A minibinder against an LVIVD repeat-containing protein

The starting design was a 64-residue minibinder that laid its helix across the target, an LVIVD repeat-containing protein from Chitinophagaceae, and added contacts from its three strands. Every structure described here, like every gain, loss or unchanged result, was computed rather than measured.

Target sequence, possibly one domain of the protein: MRYLLLFFTLAILSSCDKALVESTNSAISPNGTGGSLARFTLAGNYLYVVENTALKTYDVSTASNPVLKNTVEVGGSIETIYPYKNTLFIGSQSGMFIYTIGNPAAPKYLGAATHVRSCDPVVANDTAAFVTLRSGSACGSPADGVYFYSITDLLHPALVLTLNLGTPYGLGLQDSTLFVCRGINGLSVINVHNIHAPVTMQTITASDFRDVIPYNGLLICYVTDGIALYDISNIANIKFIKKVRNS

Starting binder: GKEIEKRKYTYKDDDEDNIITLTLEKEDGEEKFSIDVQSPSEESAIVAYDIGKVLIAQLIVENL

Along the binder's helix, I51, V54, I60 and V61 met largely hydrophobic target residues, including F40, L47, L218 and I227. On the third strand, binder F33 rested against target I227 and V244 and paired its backbone with R245 and S247. The first strand lay by target Y58, S64 and P66.

The first mutant changed E to G at position 62, a helix site with no lasting target contact. Predicted binding went sharply downward. The binder could no longer be placed reliably, perhaps because flexible glycine destabilized the helix.

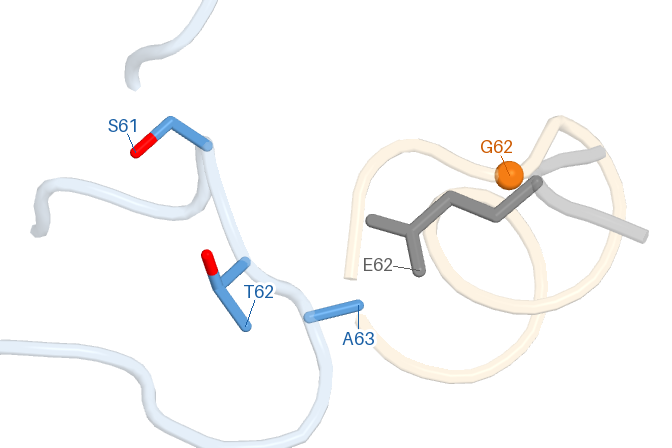
E to G at position 62, overlaid on the earlier pose near target S61, T62 and A63, with the old side chain gray, the new one orange and target residues blue. Only one of the repeated predictions is pictured each time, with dashes for its possible hydrogen bonds; the discussion ignores those that don't recur across predictions.

Next came V to F at position 54, where the helix pressed on target F40 and L42. Relative to the starting design, this mutant was predicted to bind far worse. The binder shifted, and the phenylalanine only grazed target Y222, suggesting that the ring did not fit the valine's space.

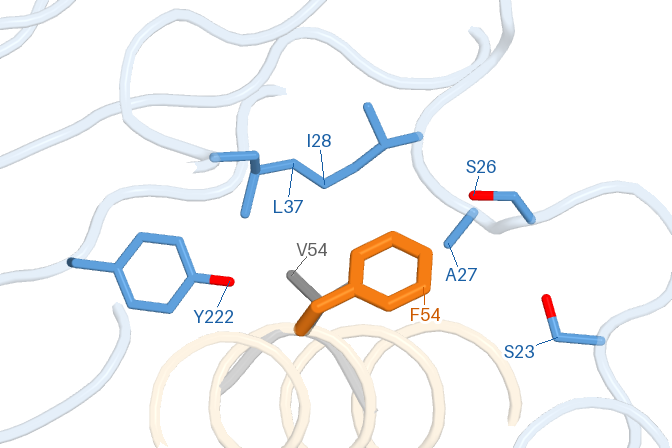
V to F at position 54, with the old binder overlaid on the new pose near target I28, L37 and Y222.

Q to K at position 38 altered a third-strand residue with no consistent target partner. With the lysine introduced, the modelled complex was far weaker. No dependable pose emerged, and the contacts do not explain why.

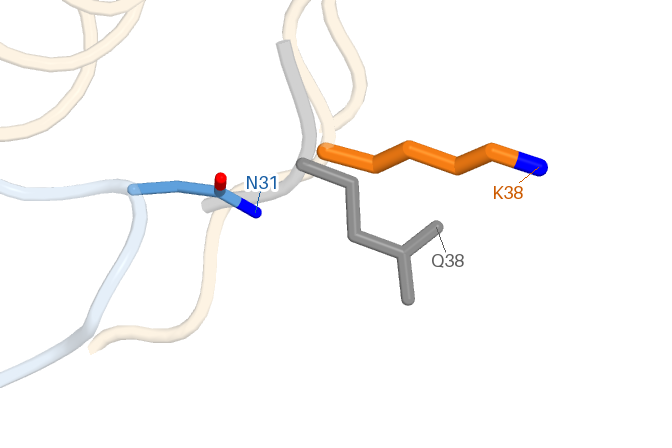
Q to K at position 38, overlaid on the earlier pose near target N31.

I to K at position 46 replaced a helix residue that brushed target G35 and R39. Introducing it greatly lowered predicted affinity. The binder's placement became uncertain, possibly because a positive charge was unwelcome near that arginine.

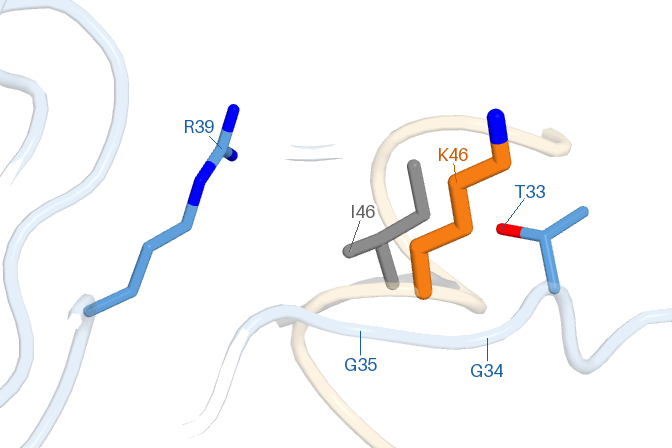
I to K at position 46, overlaid on the earlier pose near target G35 and R39.

One mutant combined Y to R at position 9 with E to D at position 16. The first-strand tyrosine had leaned on target S64, and the second-strand glutamate had formed a salt bridge with target K56. Honestly, the prediction looked like a long step backward. There was no reliable pose, and either losing the ring or shortening the acid could have been responsible.

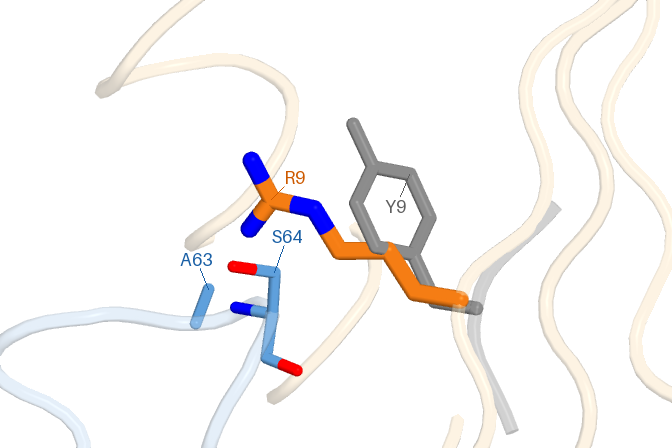
Y to R at position 9, overlaid on the earlier pose near target A63 and S64.

D to T at position 50 changed a helix residue lying against target F40. The direction for computed binding was downward. The binder adopted a different pose, with threonine against target I220. A beta-branched side chain may have suited this helical site less well.

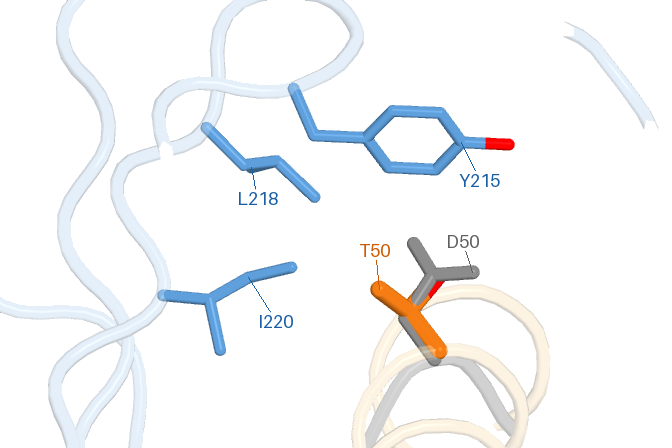
D to T at position 50, with the old binder overlaid on the new pose near target Y215, L218 and I220.

L to V at position 59 shortened a helix side chain touching target A63. Against the starting design, still the best design so far, it was expected to bind far worse. No convincing pose remained, perhaps reflecting valine's shorter reach and lower helix preference.

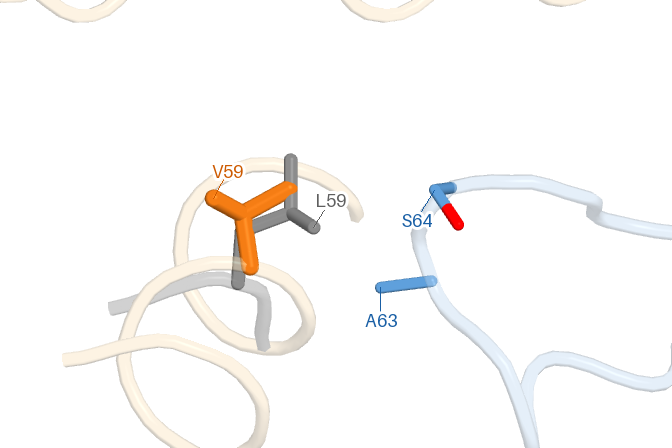
L to V at position 59, overlaid on the earlier pose near target A63 and S64.

Y to F at position 11 removed the hydroxyl from a first-strand ring resting on target P66. With this edit the modelled complex was tighter, and it was carried forward. The ring kept its partner as the binder shifted, though several contacts elsewhere lapsed and binder E43 came near the like-charged target E51. Probably a less polar ring suited the surface around the proline.

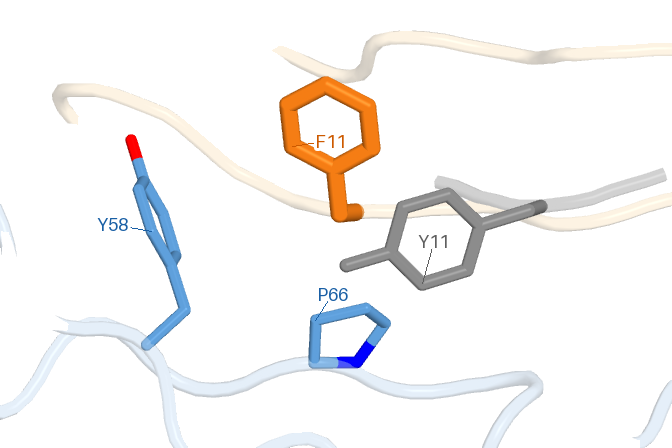
Y to F at position 11, with the old binder overlaid on the new pose near target Y58 and P66.

K to R at position 32 came with E to S at position 43. The third-strand lysine had skimmed target V244, R245 and S247, while the helix glutamate sat near target E51. Introducing the pair raised predicted affinity, and both edits were kept. In a shifted pose, the arginine made only glancing contacts, the serine hydrogen-bonded to target E51, and binder Y9 reached target A11. Trading repulsion for a hydrogen bond is a plausible explanation, but neither edit was tested alone.

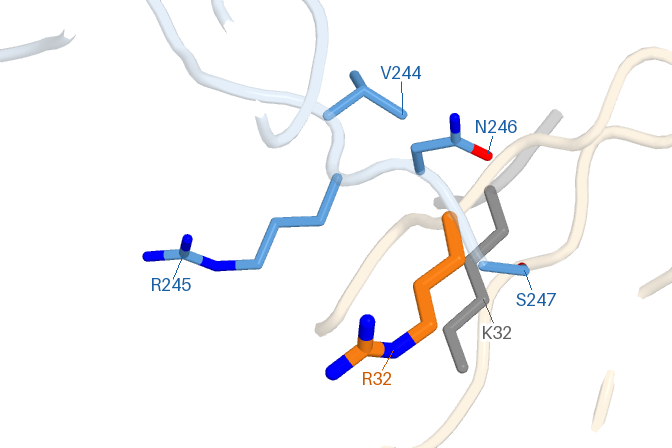
K to R at position 32, beside target V244, R245, N246 and S247.

T to V at position 21 involved a second-strand residue with no regular target contact. Frankly, the prediction looked like a wash, and the edit was not kept. Valine found no steady partner either, which may explain the indifference, although a shift brought binder V47 against target V49.

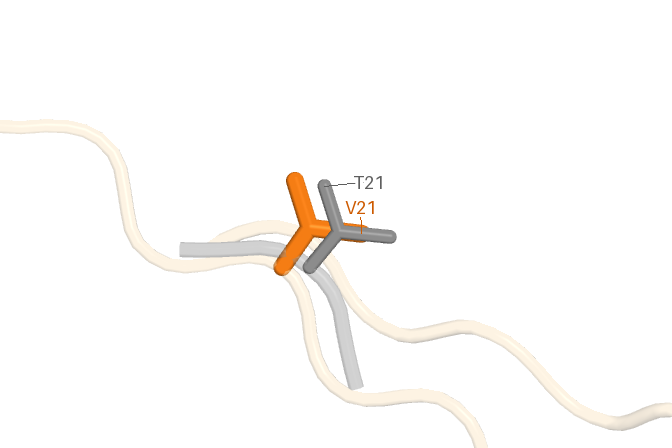
T to V at position 21, with no target residue close enough to draw.

Y to K at position 9 was paired with E to W at position 31. The tyrosine now touched target F7 and A11, while the third-strand glutamate had a salt bridge to target K242, contact with V244 and a backbone hydrogen bond to R245. Predicted binding headed steeply downward. The binder shifted and its new lysine found no stable contact, while tryptophan kept the glutamate's neighbours but not the salt bridge. Either loss could have mattered.

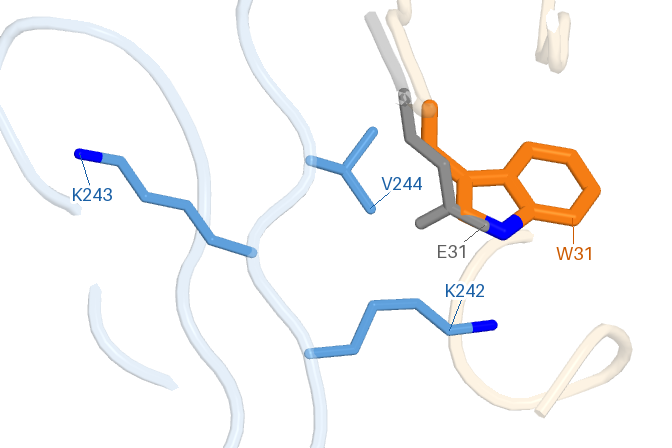
E to W at position 31, with the old binder overlaid on the new pose near target K242, K243 and V244.

D to L at position 14, a loop site without a steady partner, accompanied D to A at position 50, which lay on target F40. Relative to the best design so far, this mutant was predicted to bind far worse. The pose moved, leucine just brushed target K56, and alanine stayed on target F40. Both replacements of binder D50 had thus fared badly, hinting that its carboxylate mattered, though here the loop edit may have contributed.

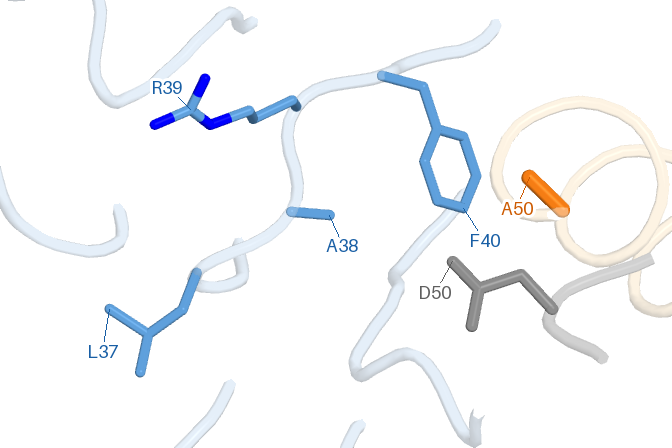
D to A at position 50, beside target L37, A38, R39 and F40.

D to L at position 13 replaced a first-strand aspartate that had originally hydrogen-bonded to target Y58 but by now had no persistent contact. With leucine there, the computed complex was tighter, making this the best design so far. As the binder shifted, leucine settled against target Y58 and P66. Binder F11 gained contact with target S64, binder K12 a backbone hydrogen bond to that serine, and binder D14 a salt bridge to target K56, while binder Y9 left target A11. Covering the two rings with a nonpolar side chain probably helped seat the strand.

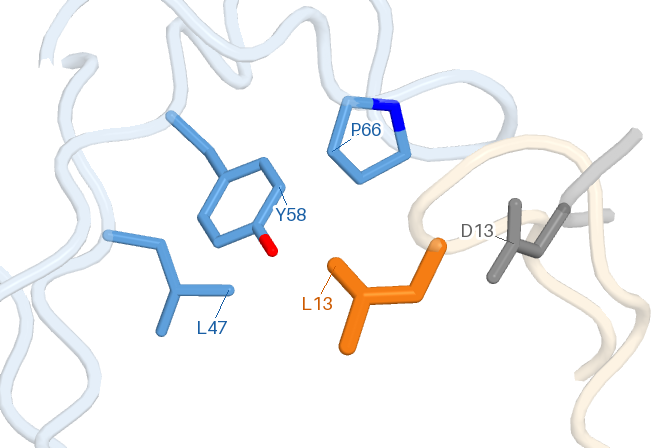
D to L at position 13, with the old binder overlaid on the new pose near target L47, Y58 and P66.

F to K at position 11 came with V to A at position 61. The ring had touched target L20 and S64, and the helix valine target I28, L218 and L229. Introducing both sharply lowered expected affinity. Lysine held no steady contact, alanine only grazed target Y215 and L218, and the first strand lost its backbone bond to target S64 and its leucine's contact with P66. Lost hydrophobic packing at either site could account for the drop.

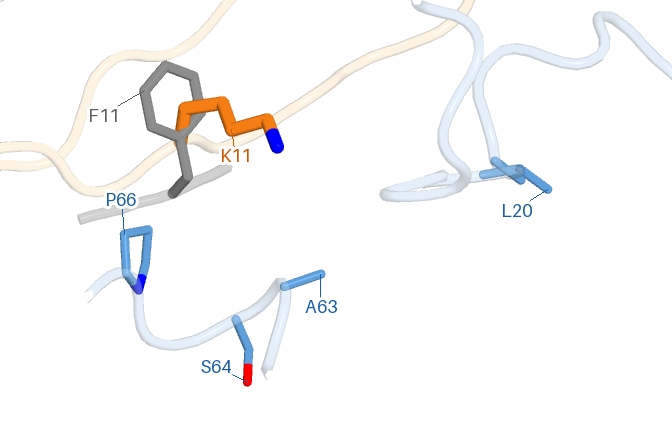
F to K at position 11, beside target L20, A63, S64 and P66.

K to E at position 53 reversed the charge of a helix residue that lay against target Y222 and made a backbone hydrogen bond to it. This mutant looked like a major step backward in the prediction. It had no trustworthy pose, perhaps because glutamate could not replace lysine's long, positively tipped chain beside the ring.

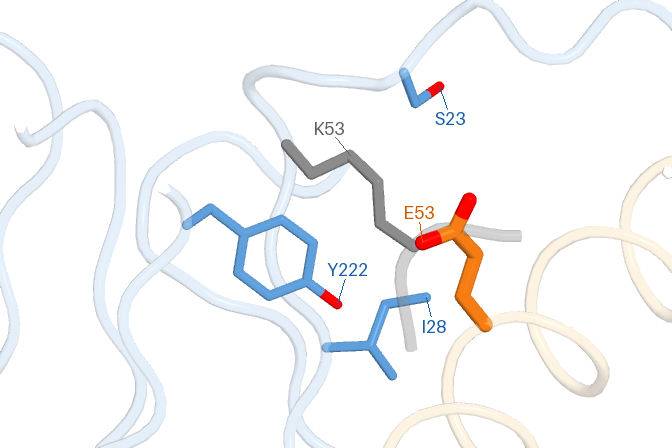
K to E at position 53, near target S23, I28 and Y222.

F to M at position 33 changed the third-strand residue nestled against target G226, I227 and V244 through N246. Predicted binding showed no real movement, so phenylalanine stayed. Methionine preserved most of the packing and the backbone bonds to target R245 and S247, suggesting that aromaticity was not essential here.

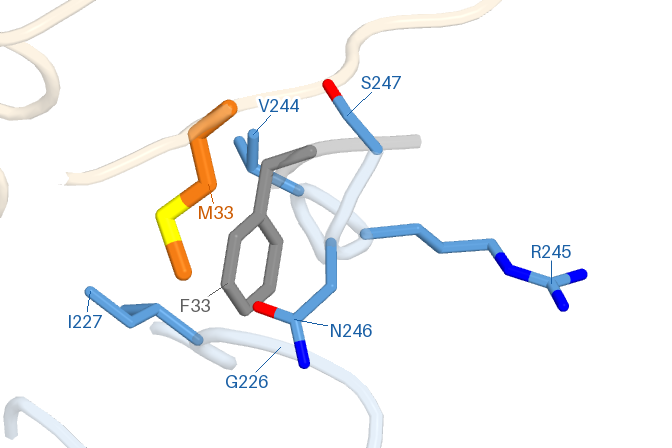
F to M at position 33, beside target G226, I227 and V244 through S247.

The best design overall carried Y to F at position 11, D to L at position 13, K to R at position 32 and E to S at position 43. It was predicted to bind far better than the start, with a confidently modelled interface.

Final binder: GKEIEKRKYTFKLDDEDNIITLTLEKEDGEERFSIDVQSPSESSAIVAYDIGKVLIAQLIVENL

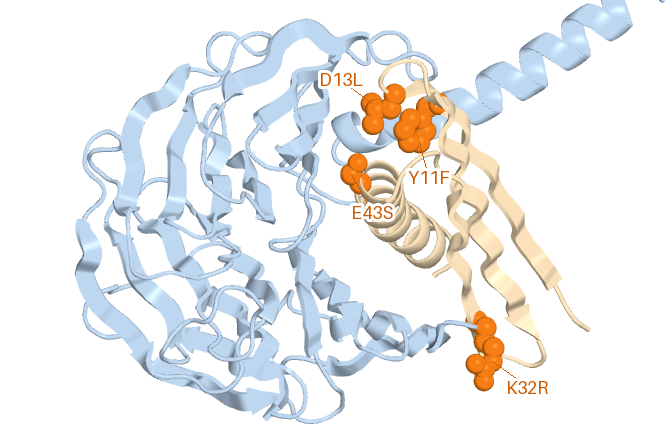
The final complex, with the target pale blue, the binder pale orange and side chains that differ from the start as orange spheres.

For this target, the predictions favored nonpolar residues at binder positions 11 and 13, against target L20, Y58 and P66, with binder D14 facing target K56. On the third strand they favored a large hydrophobic residue at position 33, phenylalanine or methionine, with backbone pairing intact and binder E31 beside target K242. The preferred binder helix kept D50 and a compact V54 on target F40, K53 on target Y222, and I60 and V61 on the hydrophobic surface around target I227 and L229. It also placed a small, neutral hydrogen-bonding residue at position 43 opposite target E51, a change tested only alongside arginine at position 32.

The predictions argued against a bulky ring at binder position 54, an acid at 53, threonine at 50, lysine at 38 or 46, and poorer helix formers at 59 and 62. Positive charges at 9 and 11 were suspect too, though they appeared only in double mutants.